# Reshaping a nanobody against DNA gyrase subunit A

A glutamine stands out from a helix at this site, offering an amide for hydrogen bonds and a short carbon stem for nonpolar contact. It belongs to the target, DNA gyrase subunit A from Streptomyces, shown here as what may be a single domain.

Target sequence: MNDSTRSLRQRLHVLDGLLLAIERRHELVDIVSGCESTDMAVHRITARFGVTEPAARVLLDMQFRRLLPQEVDKLRQEAAQLRATLDP

Starting nanobody: QVQLQESGGGLVQAGGSLRLSCAASGISISTLIAAWYRQTPGKQRERIAIILSSGVIDYVDSVKGRFTISRDDAKNTMYLQMNSLIPEDTAVYYCNLKLARRGGSENFWGRGTQVTVSS

This is the structural model for those sequences.
């Protein structure tokens, strides 16, 4: 796997994490609101959603505007294009 | 019918620049994945640059900082600006458009343009 492919796979991982978090947004809110620190929140997000720590930080910082249907559609389209690119 | 036409290839001295163009007809590039590939004899075709419809761009390490992919949706054309060329860049360059679909993808290829970099 070359460096270019690794970067695209990392981006896809983050996008899939965002889409999962949007789907299970109540779980995300419950986790974060029960944490006393950023580090605790990152740890619990990684465990619950099965994502890397960098991806968990993206999920923690997700803007509510990403819940808009047109924003979700943009995320889905980009994830689909990344999958098509990575699946020869 | 979808057609891709590459142009801009040729012979250039090391350190020089070339700009490749890929004009598309029969399909709009604005919603597609666009990429440049290159191939030397006896080797597999290598994707060297990609631009998603979202504007996300990626390059292989060997061309980062020297090559720039771009597109002009109004002209239905994508480009590869190649600077600081070295003899190792000698190859046939192909443009590629990919339509992402549920359960697969459809690829469209140009016939290629030769780039030769002399030392």
């Amino acid at each position: 796997m070359n460096d270019s492919t690794r970067s695209l796979r990392q981006r896809l991982h983050v996008l899939d994490g965002l889409l999962l978090a949007i789907e299970r947004r109540h779980e995300l809110v419950d986790i974060v609101s029960g944490c006393e620190s950023t580090d605790m929140a990152v740890h619990r997000i990684t465990a619950r959603f099965g994502v890397t720590e960098p991806a968990a930080r993206v999920l923690l910082d997700m803007q509510f505007r990403r819940l808009l249907p047109q924003e979700v559609d943009k995320l889905r389209q980009e994830a689909a294009q990344l999958r098509a690119t990575l699946d020869p | 019918q979808v057609q891709l036409q590459e142009s801009g290839g040729g012979l250039v001295q090391a350190g020089g620049s070339l700009r490749l163009s890929c004009a598309a007809s029969g399909i709009s590039i604005s919603t597609l994945i666009a990429a440049w590939y290159r191939q030397t004899p006896g080797k597999q075709r290598e994707r060297i640059a990609i631009i998603l419809s979202s504007g996300v761009i990626d390059y292989v390490d060997s061309v980062k900082g020297r090559f720039t992919i771009s597109r002009d949706d109004a002209k239905n054309t994508m480009y590869l600006q190649m600077n600081s060329l070295i003899p190792e860049d000698t190859a046939v360059y192909y443009c590629n458009l990919k339509l992402a679909r549920r359960g697969g993808s459809e690829n469209f290829w140009g016939r290629g343009t030769q780039v030769t970099v002399s030392s």

All structures and changes in binding here come from computation, not experiment. Numbering runs sequentially along each chain, with no antibody scheme.

The glutamine is Gln81, and it meets all three of the nanobody's binding loops: CDR1 through Thr31 and Ile33, CDR2 through Ser53, and CDR3 through Ala100. Every mutation is in the nanobody, and each variant is compared with the baseline, the best design so far.

## Val31 and Tyr52

What happens with valine in place of Thr31 and tyrosine in place of Leu52? Computed binding goes down sharply. Thr31 bonds to the target's Gln81 through its backbone, and Leu52 rests against target Leu82. The variant has no reliable pose, though burying tyrosine's hydroxyl there might be costly.

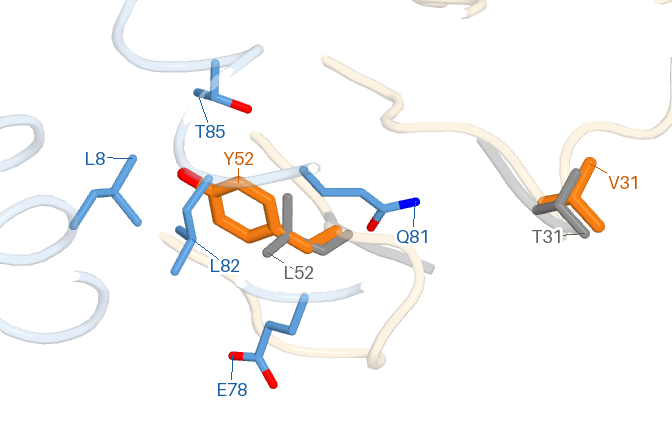
Tyr52 and Val31 overlaid on the earlier pose near target Gln81 and Leu82, with old side chains gray, new ones orange and target residues blue. Here and below, any dashes link polar atoms that lie close in one sampled model; the text follows the consensus of the predictions, so the two can differ.

## Val52 and Asp59

How about valine in place of Leu52 and aspartate in place of Tyr59? The pair is predicted to be strongly deleterious, and its placement is uncertain. Valine may be too short to reach the target's Leu82, while aspartate adds charge where Tyr59 only grazes target Ser4.

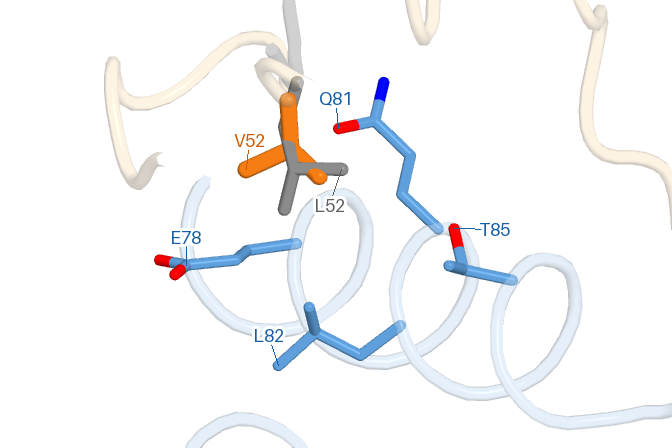
Val52 with target Gln81, Leu82 and Thr85.

## Phe52 and Phe54

And phenylalanine in place of both Leu52 and Ser54? Computed binding goes up greatly, making this the baseline. Where Leu52 meets only the target's Leu82, Phe52 also reaches Leu8, Gln81 and Thr85. Phe54 extends serine's contact with target Glu78 to Arg11, Gln81 and Leu82. Together, the rings plausibly bury enough nonpolar surface to outweigh Ser53's lost hydrogen bond to target Gln77.

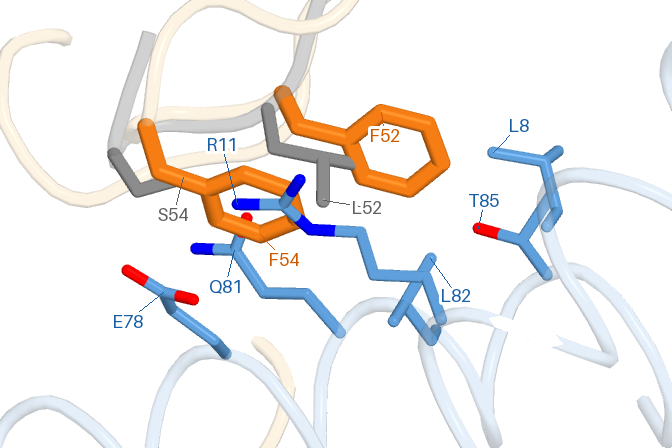
Phe52 and Phe54 among target Leu8, Arg11, Glu78, Gln81 and Leu82.

## Tyr54 and Leu58

What does tyrosine in place of Phe54 do alongside leucine in place of Asp58? Computed binding goes down steeply, with no dependable pose. Tyrosine adds a hydroxyl to a well-surrounded ring, and leucine cannot make Asp58's hydrogen bond to the target's Ser4. Either could matter.

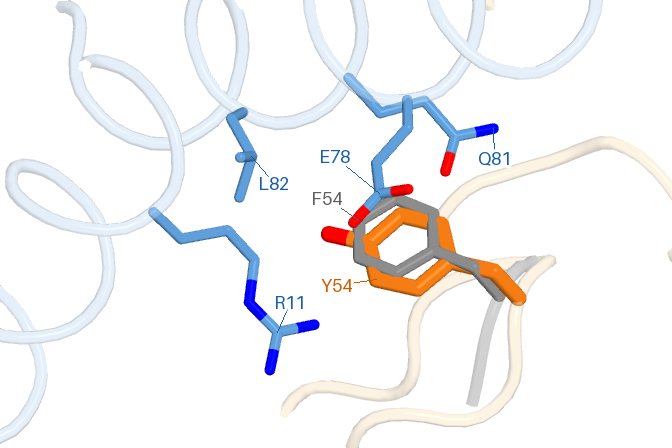
Tyr54 with target Arg11, Glu78, Gln81 and Leu82.

## Pro53 and Trp54

What about proline in place of Ser53 and tryptophan in place of Phe54? This is predicted to be highly deleterious, and the geometry is unresolved. Ser53 bonds to the target's Gln81 through both side chain and backbone, whereas proline has neither hydroxyl nor backbone NH. Tryptophan may also crowd the loop.

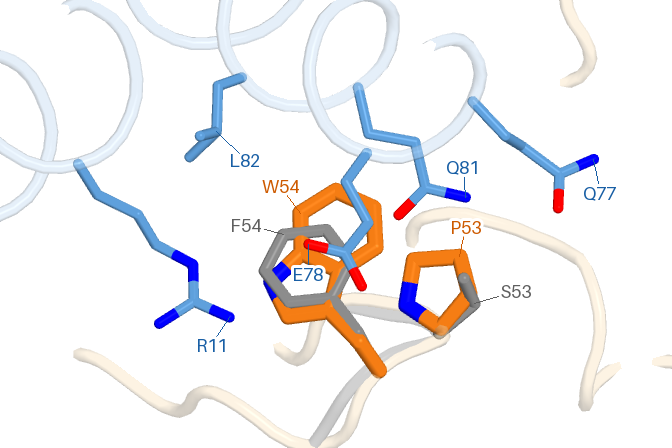
Trp54 and Pro53 overlaid on the earlier pose near target Glu78 and Gln81.

## Asn53 and Arg54

How do asparagine in place of Ser53 and arginine in place of Phe54 fare? Computed binding goes far down, without a trustworthy pose. Arginine could in principle pair with the target's Glu78, but it replaces a ring that also touches positively charged target Arg11. Asparagine adds bulk beside target Gln81.

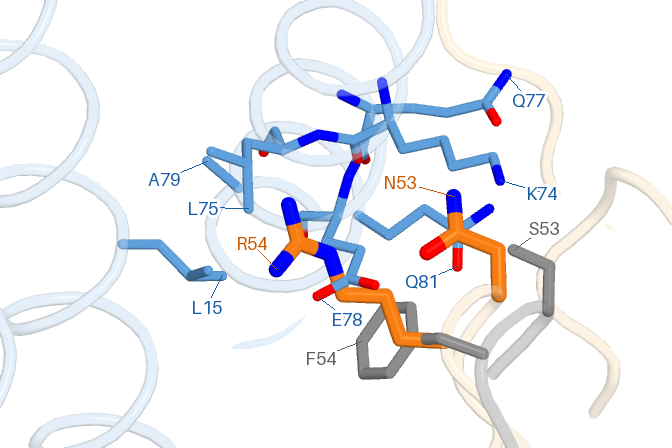
Arg54 and Asn53 overlaid on the earlier pose near target Gln77, Glu78 and Gln81.

## Arg98 and Ile100

In CDR3, what comes of arginine in place of Lys98 and isoleucine in place of Ala100? The pair is predicted to be neutral, so the baseline stays. Arg98 hydrogen-bonds to the backbone of the target's Ala84, which lysine only brushes. Ile100 keeps alanine's contact with target Gln81 and adds Ala84. These extra contacts bring no clear gain.

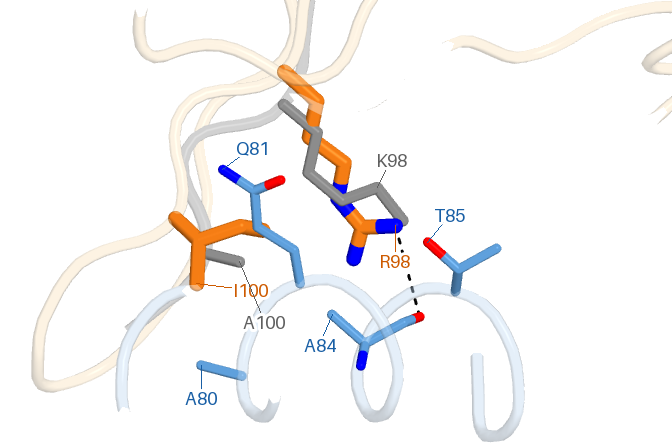
Ile100 and Arg98 beside target Gln81 and Ala84.

## Trp33 and His54

What follows from tryptophan in place of Ile33 and histidine in place of Phe54? Computed binding goes down heavily, and no convincing pose emerges. Tryptophan may not fit where Ile33 leans on the target's Gln81, and histidine offers a more polar ring than the one covering target Leu82.

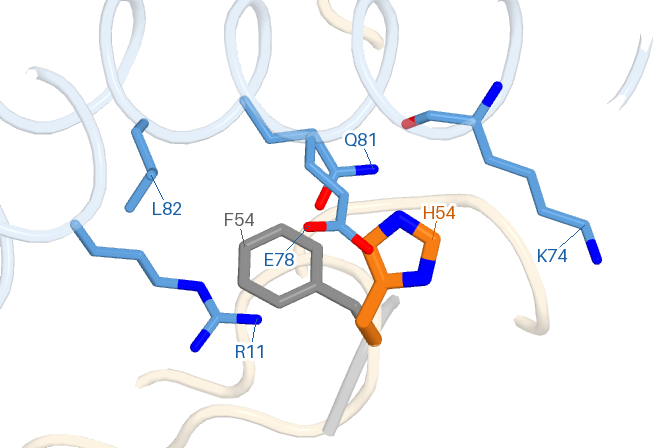
His54 overlaid on the earlier pose near target Arg11, Glu78 and Leu82.

## Ser31 and Asn53

What if serine goes in place of Thr31 and asparagine in place of Ser53? The predicted effect is strongly deleterious. Yet both positions keep their hydrogen bonds to the target's Gln81, so the contacts do not explain the drop.

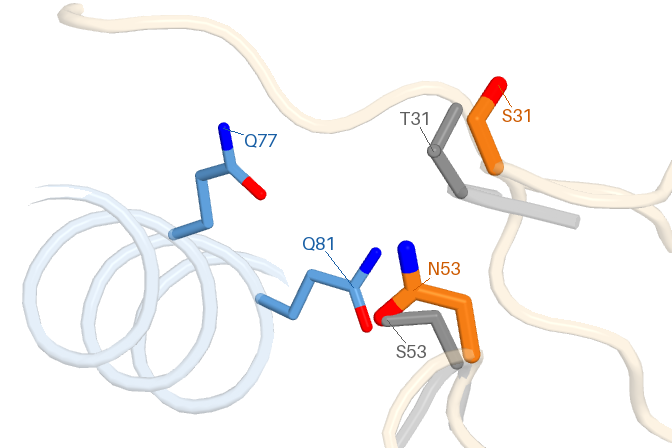
Asn53 and Ser31 with target Gln77 and Gln81.

## Ile54 and Lys58

How about isoleucine in place of Phe54 and lysine in place of Asp58? Computed binding goes down by a wide margin, leaving the pose in doubt. Branched isoleucine may fit poorly where the flat ring lies against the target's Arg11 and Glu78. Lysine reverses the charge of the residue bonded to target Ser4.

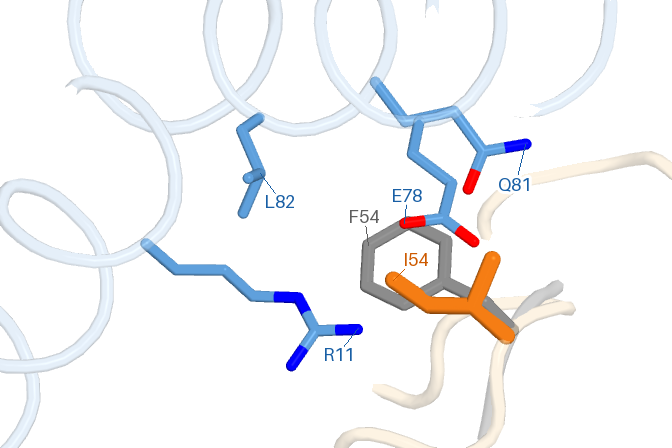
Ile54 overlaid on the earlier pose near target Arg11, Glu78 and Leu82.

## Ser54 and Trp56

What happens with serine in place of Phe54 and tryptophan in place of Val56? This is predicted to be beneficial and becomes the baseline. The restored Ser54 trades the ring's broad contact for a hydrogen bond to the target's Glu78. Trp56 covers target Leu8 as well as valine's partner Arg11, perhaps making up for the lost ring. Meanwhile, Asp58 shifts its hydrogen bond from target Ser4 to Ser7, and Phe52 leaves target Thr85.

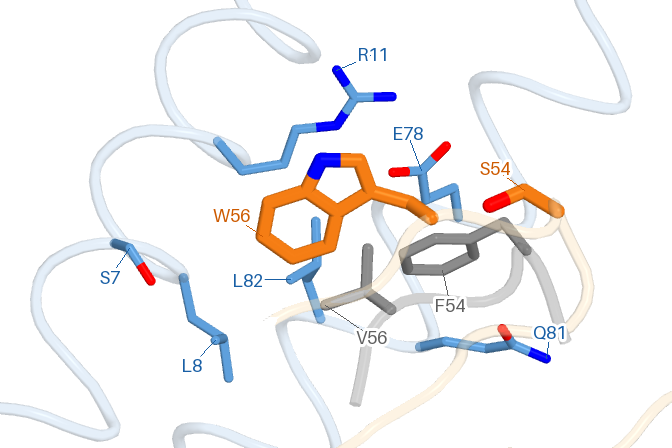
Ser54 and Trp56 with target Leu8, Arg11 and Glu78.

## Val33 and Ser58

And valine in place of Ile33 with serine in place of Asp58? Computed binding goes up, and both mutations join the baseline. Val33 still touches the target's Gln81. Ser58 keeps the bond to target Ser7 but loses contact with Leu8, while the nanobody's Val60 now reaches target Asp3. One possible reason for the gain is that a neutral hydroxyl is easier to bury than a carboxylate.

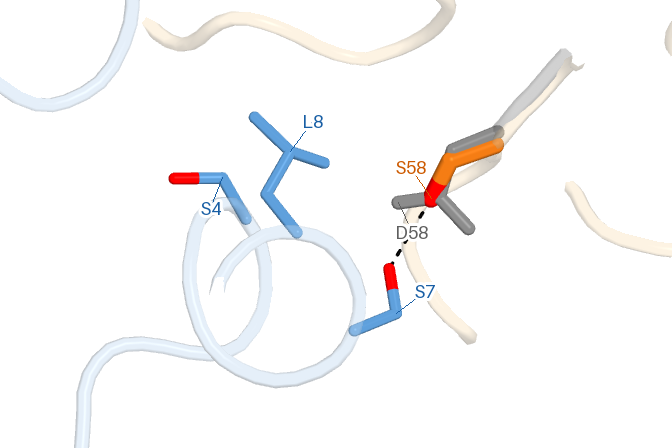
Ser58 with target Ser4, Ser7 and Leu8.

## Asn33 and Tyr58

What about asparagine in place of Val33 and tyrosine in place of Ser58? The variant is predicted to be severely deleterious and cannot be placed reliably. Asparagine makes a nonpolar contact with the target's Gln81 polar, and tyrosine may be too long to reproduce serine's bond to target Ser7.

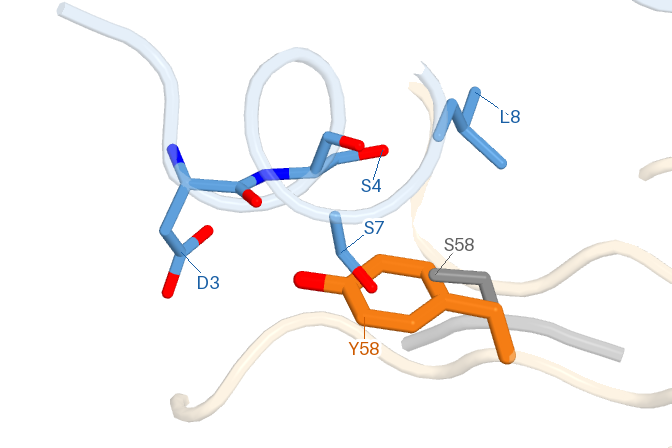
Tyr58 with target Ser4, Ser7 and Leu8.

## Tyr53 and Met98

How does tyrosine in place of Ser53 combine with methionine in place of Lys98? Computed binding goes down. Tyr53 touches the target's Gln77 and keeps the backbone bond to Gln81, but loses the side-chain bond, a plausible cost. Met98 retains only Ala84 of lysine's target partners, Ala84 and Thr85. The nanobody's Arg47 also loses its bond to the backbone of target Ser4.

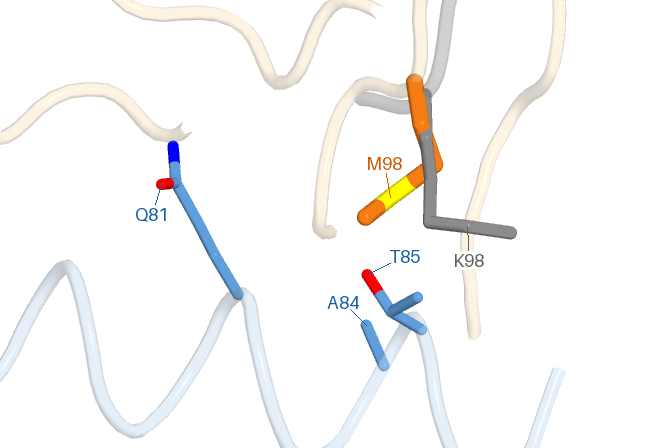
Met98 with target Ala84 and Thr85.

## Thr98 and Ala105

What do threonine in place of Lys98 and alanine in place of Ser105 bring? Computed binding holds about level, and the baseline stands. The shorter Thr98 loses the target's Thr85 and only skims Ala84, and Arg47 again loses its bond. Ala105 may compensate, settling against target Ala84 and Pro88 where serine made only glancing contact with Ala84.

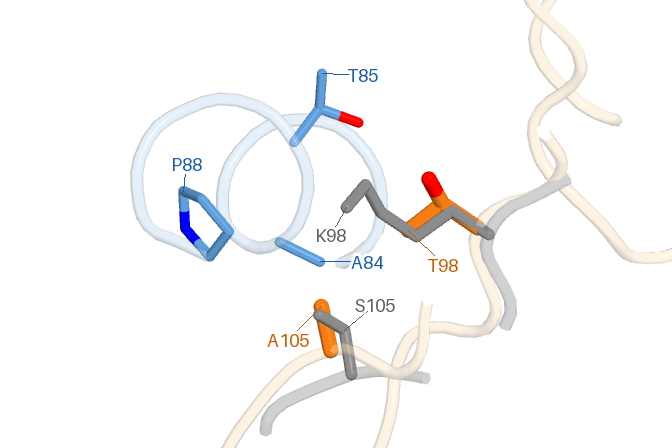
Thr98 and Ala105 with target Ala84, Thr85 and Pro88.

## Tyr54 and Met98

What results from tyrosine in place of Ser54 and methionine in place of Lys98? The combination is predicted to be strongly deleterious. Met98 keeps both of lysine's contacts here. Tyr54 spreads over the target's Lys74, Gln77 and Glu78, swapping the hydrogen bond to Glu78 for one to Gln77. That swap may be costly, though it is not tested alone.

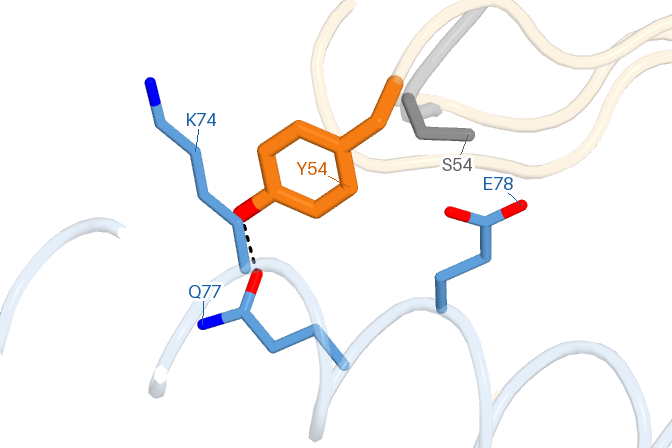
Tyr54 with target Lys74, Gln77 and Glu78.

## His50 and Gly54

What happens with histidine in place of Ile50 and glycine in place of Ser54? Computed binding goes down drastically, with no credible pose. Histidine puts a polar ring where Ile50 meets the target's Leu8, and glycine removes the hydroxyl that could bond to target Glu78.

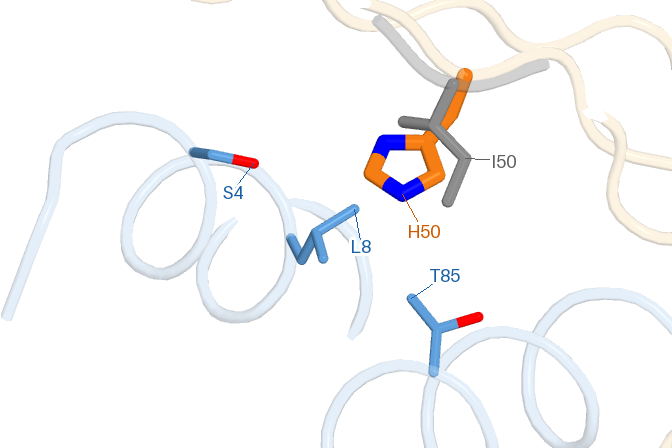
His50 with target Ser4, Leu8 and Thr85.

## What this target wants

The best design carries Val33, Phe52, Trp56 and Ser58. Its interface is confidently modelled, and its predicted binding is far better than at the start.

Final nanobody: QVQLQESGGGLVQAGGSLRLSCAASGISISTLVAAWYRQTPGKQRERIAIIFSSGWISYVDSVKGRFTISRDDAKNTMYLQMNSLIPEDTAVYYCNLKLARRGGSENFWGRGTQVTVSS

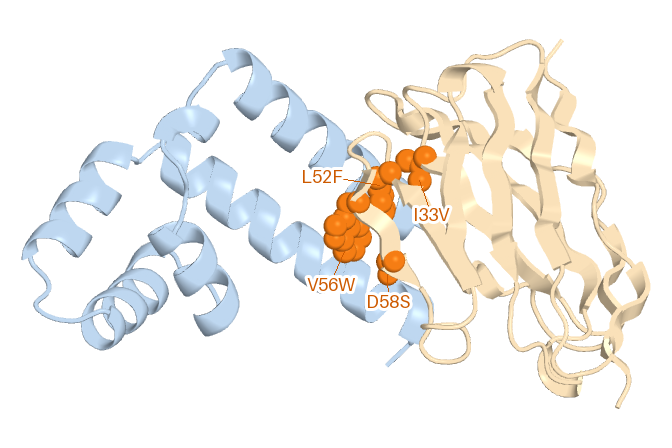
The final complex, with the target pale blue, the nanobody pale orange and side chains that differ from the start as orange spheres.

The predictions favor a nonpolar center built from CDR2, with Ile50, Phe52 and Trp56 around the target's Leu8. Phe52 extends to target Gln81 and Leu82, and Trp56 to Arg11. Small hydroxyl side chains suit the edges: the nanobody's Ser53, Ser54 and Ser58 bond to the target's Gln81, Glu78 and Ser7, respectively. Thr31's backbone and a modest aliphatic residue at 33 also hold target Gln81. In the framework, Arg47 bonds to the backbone of target Ser4, and Asp61 forms a salt bridge with target Arg6. CDR3 appears more tolerant, with two neutral variants.

Because mutations come in pairs, individual blame is uncertain. Still, the predictions argue against replacing Ser53, putting polar residues at 33 or 50, using valine or tyrosine at 52, or placing long or bulky side chains at 58. At 54, only serine and phenylalanine appear in favored designs.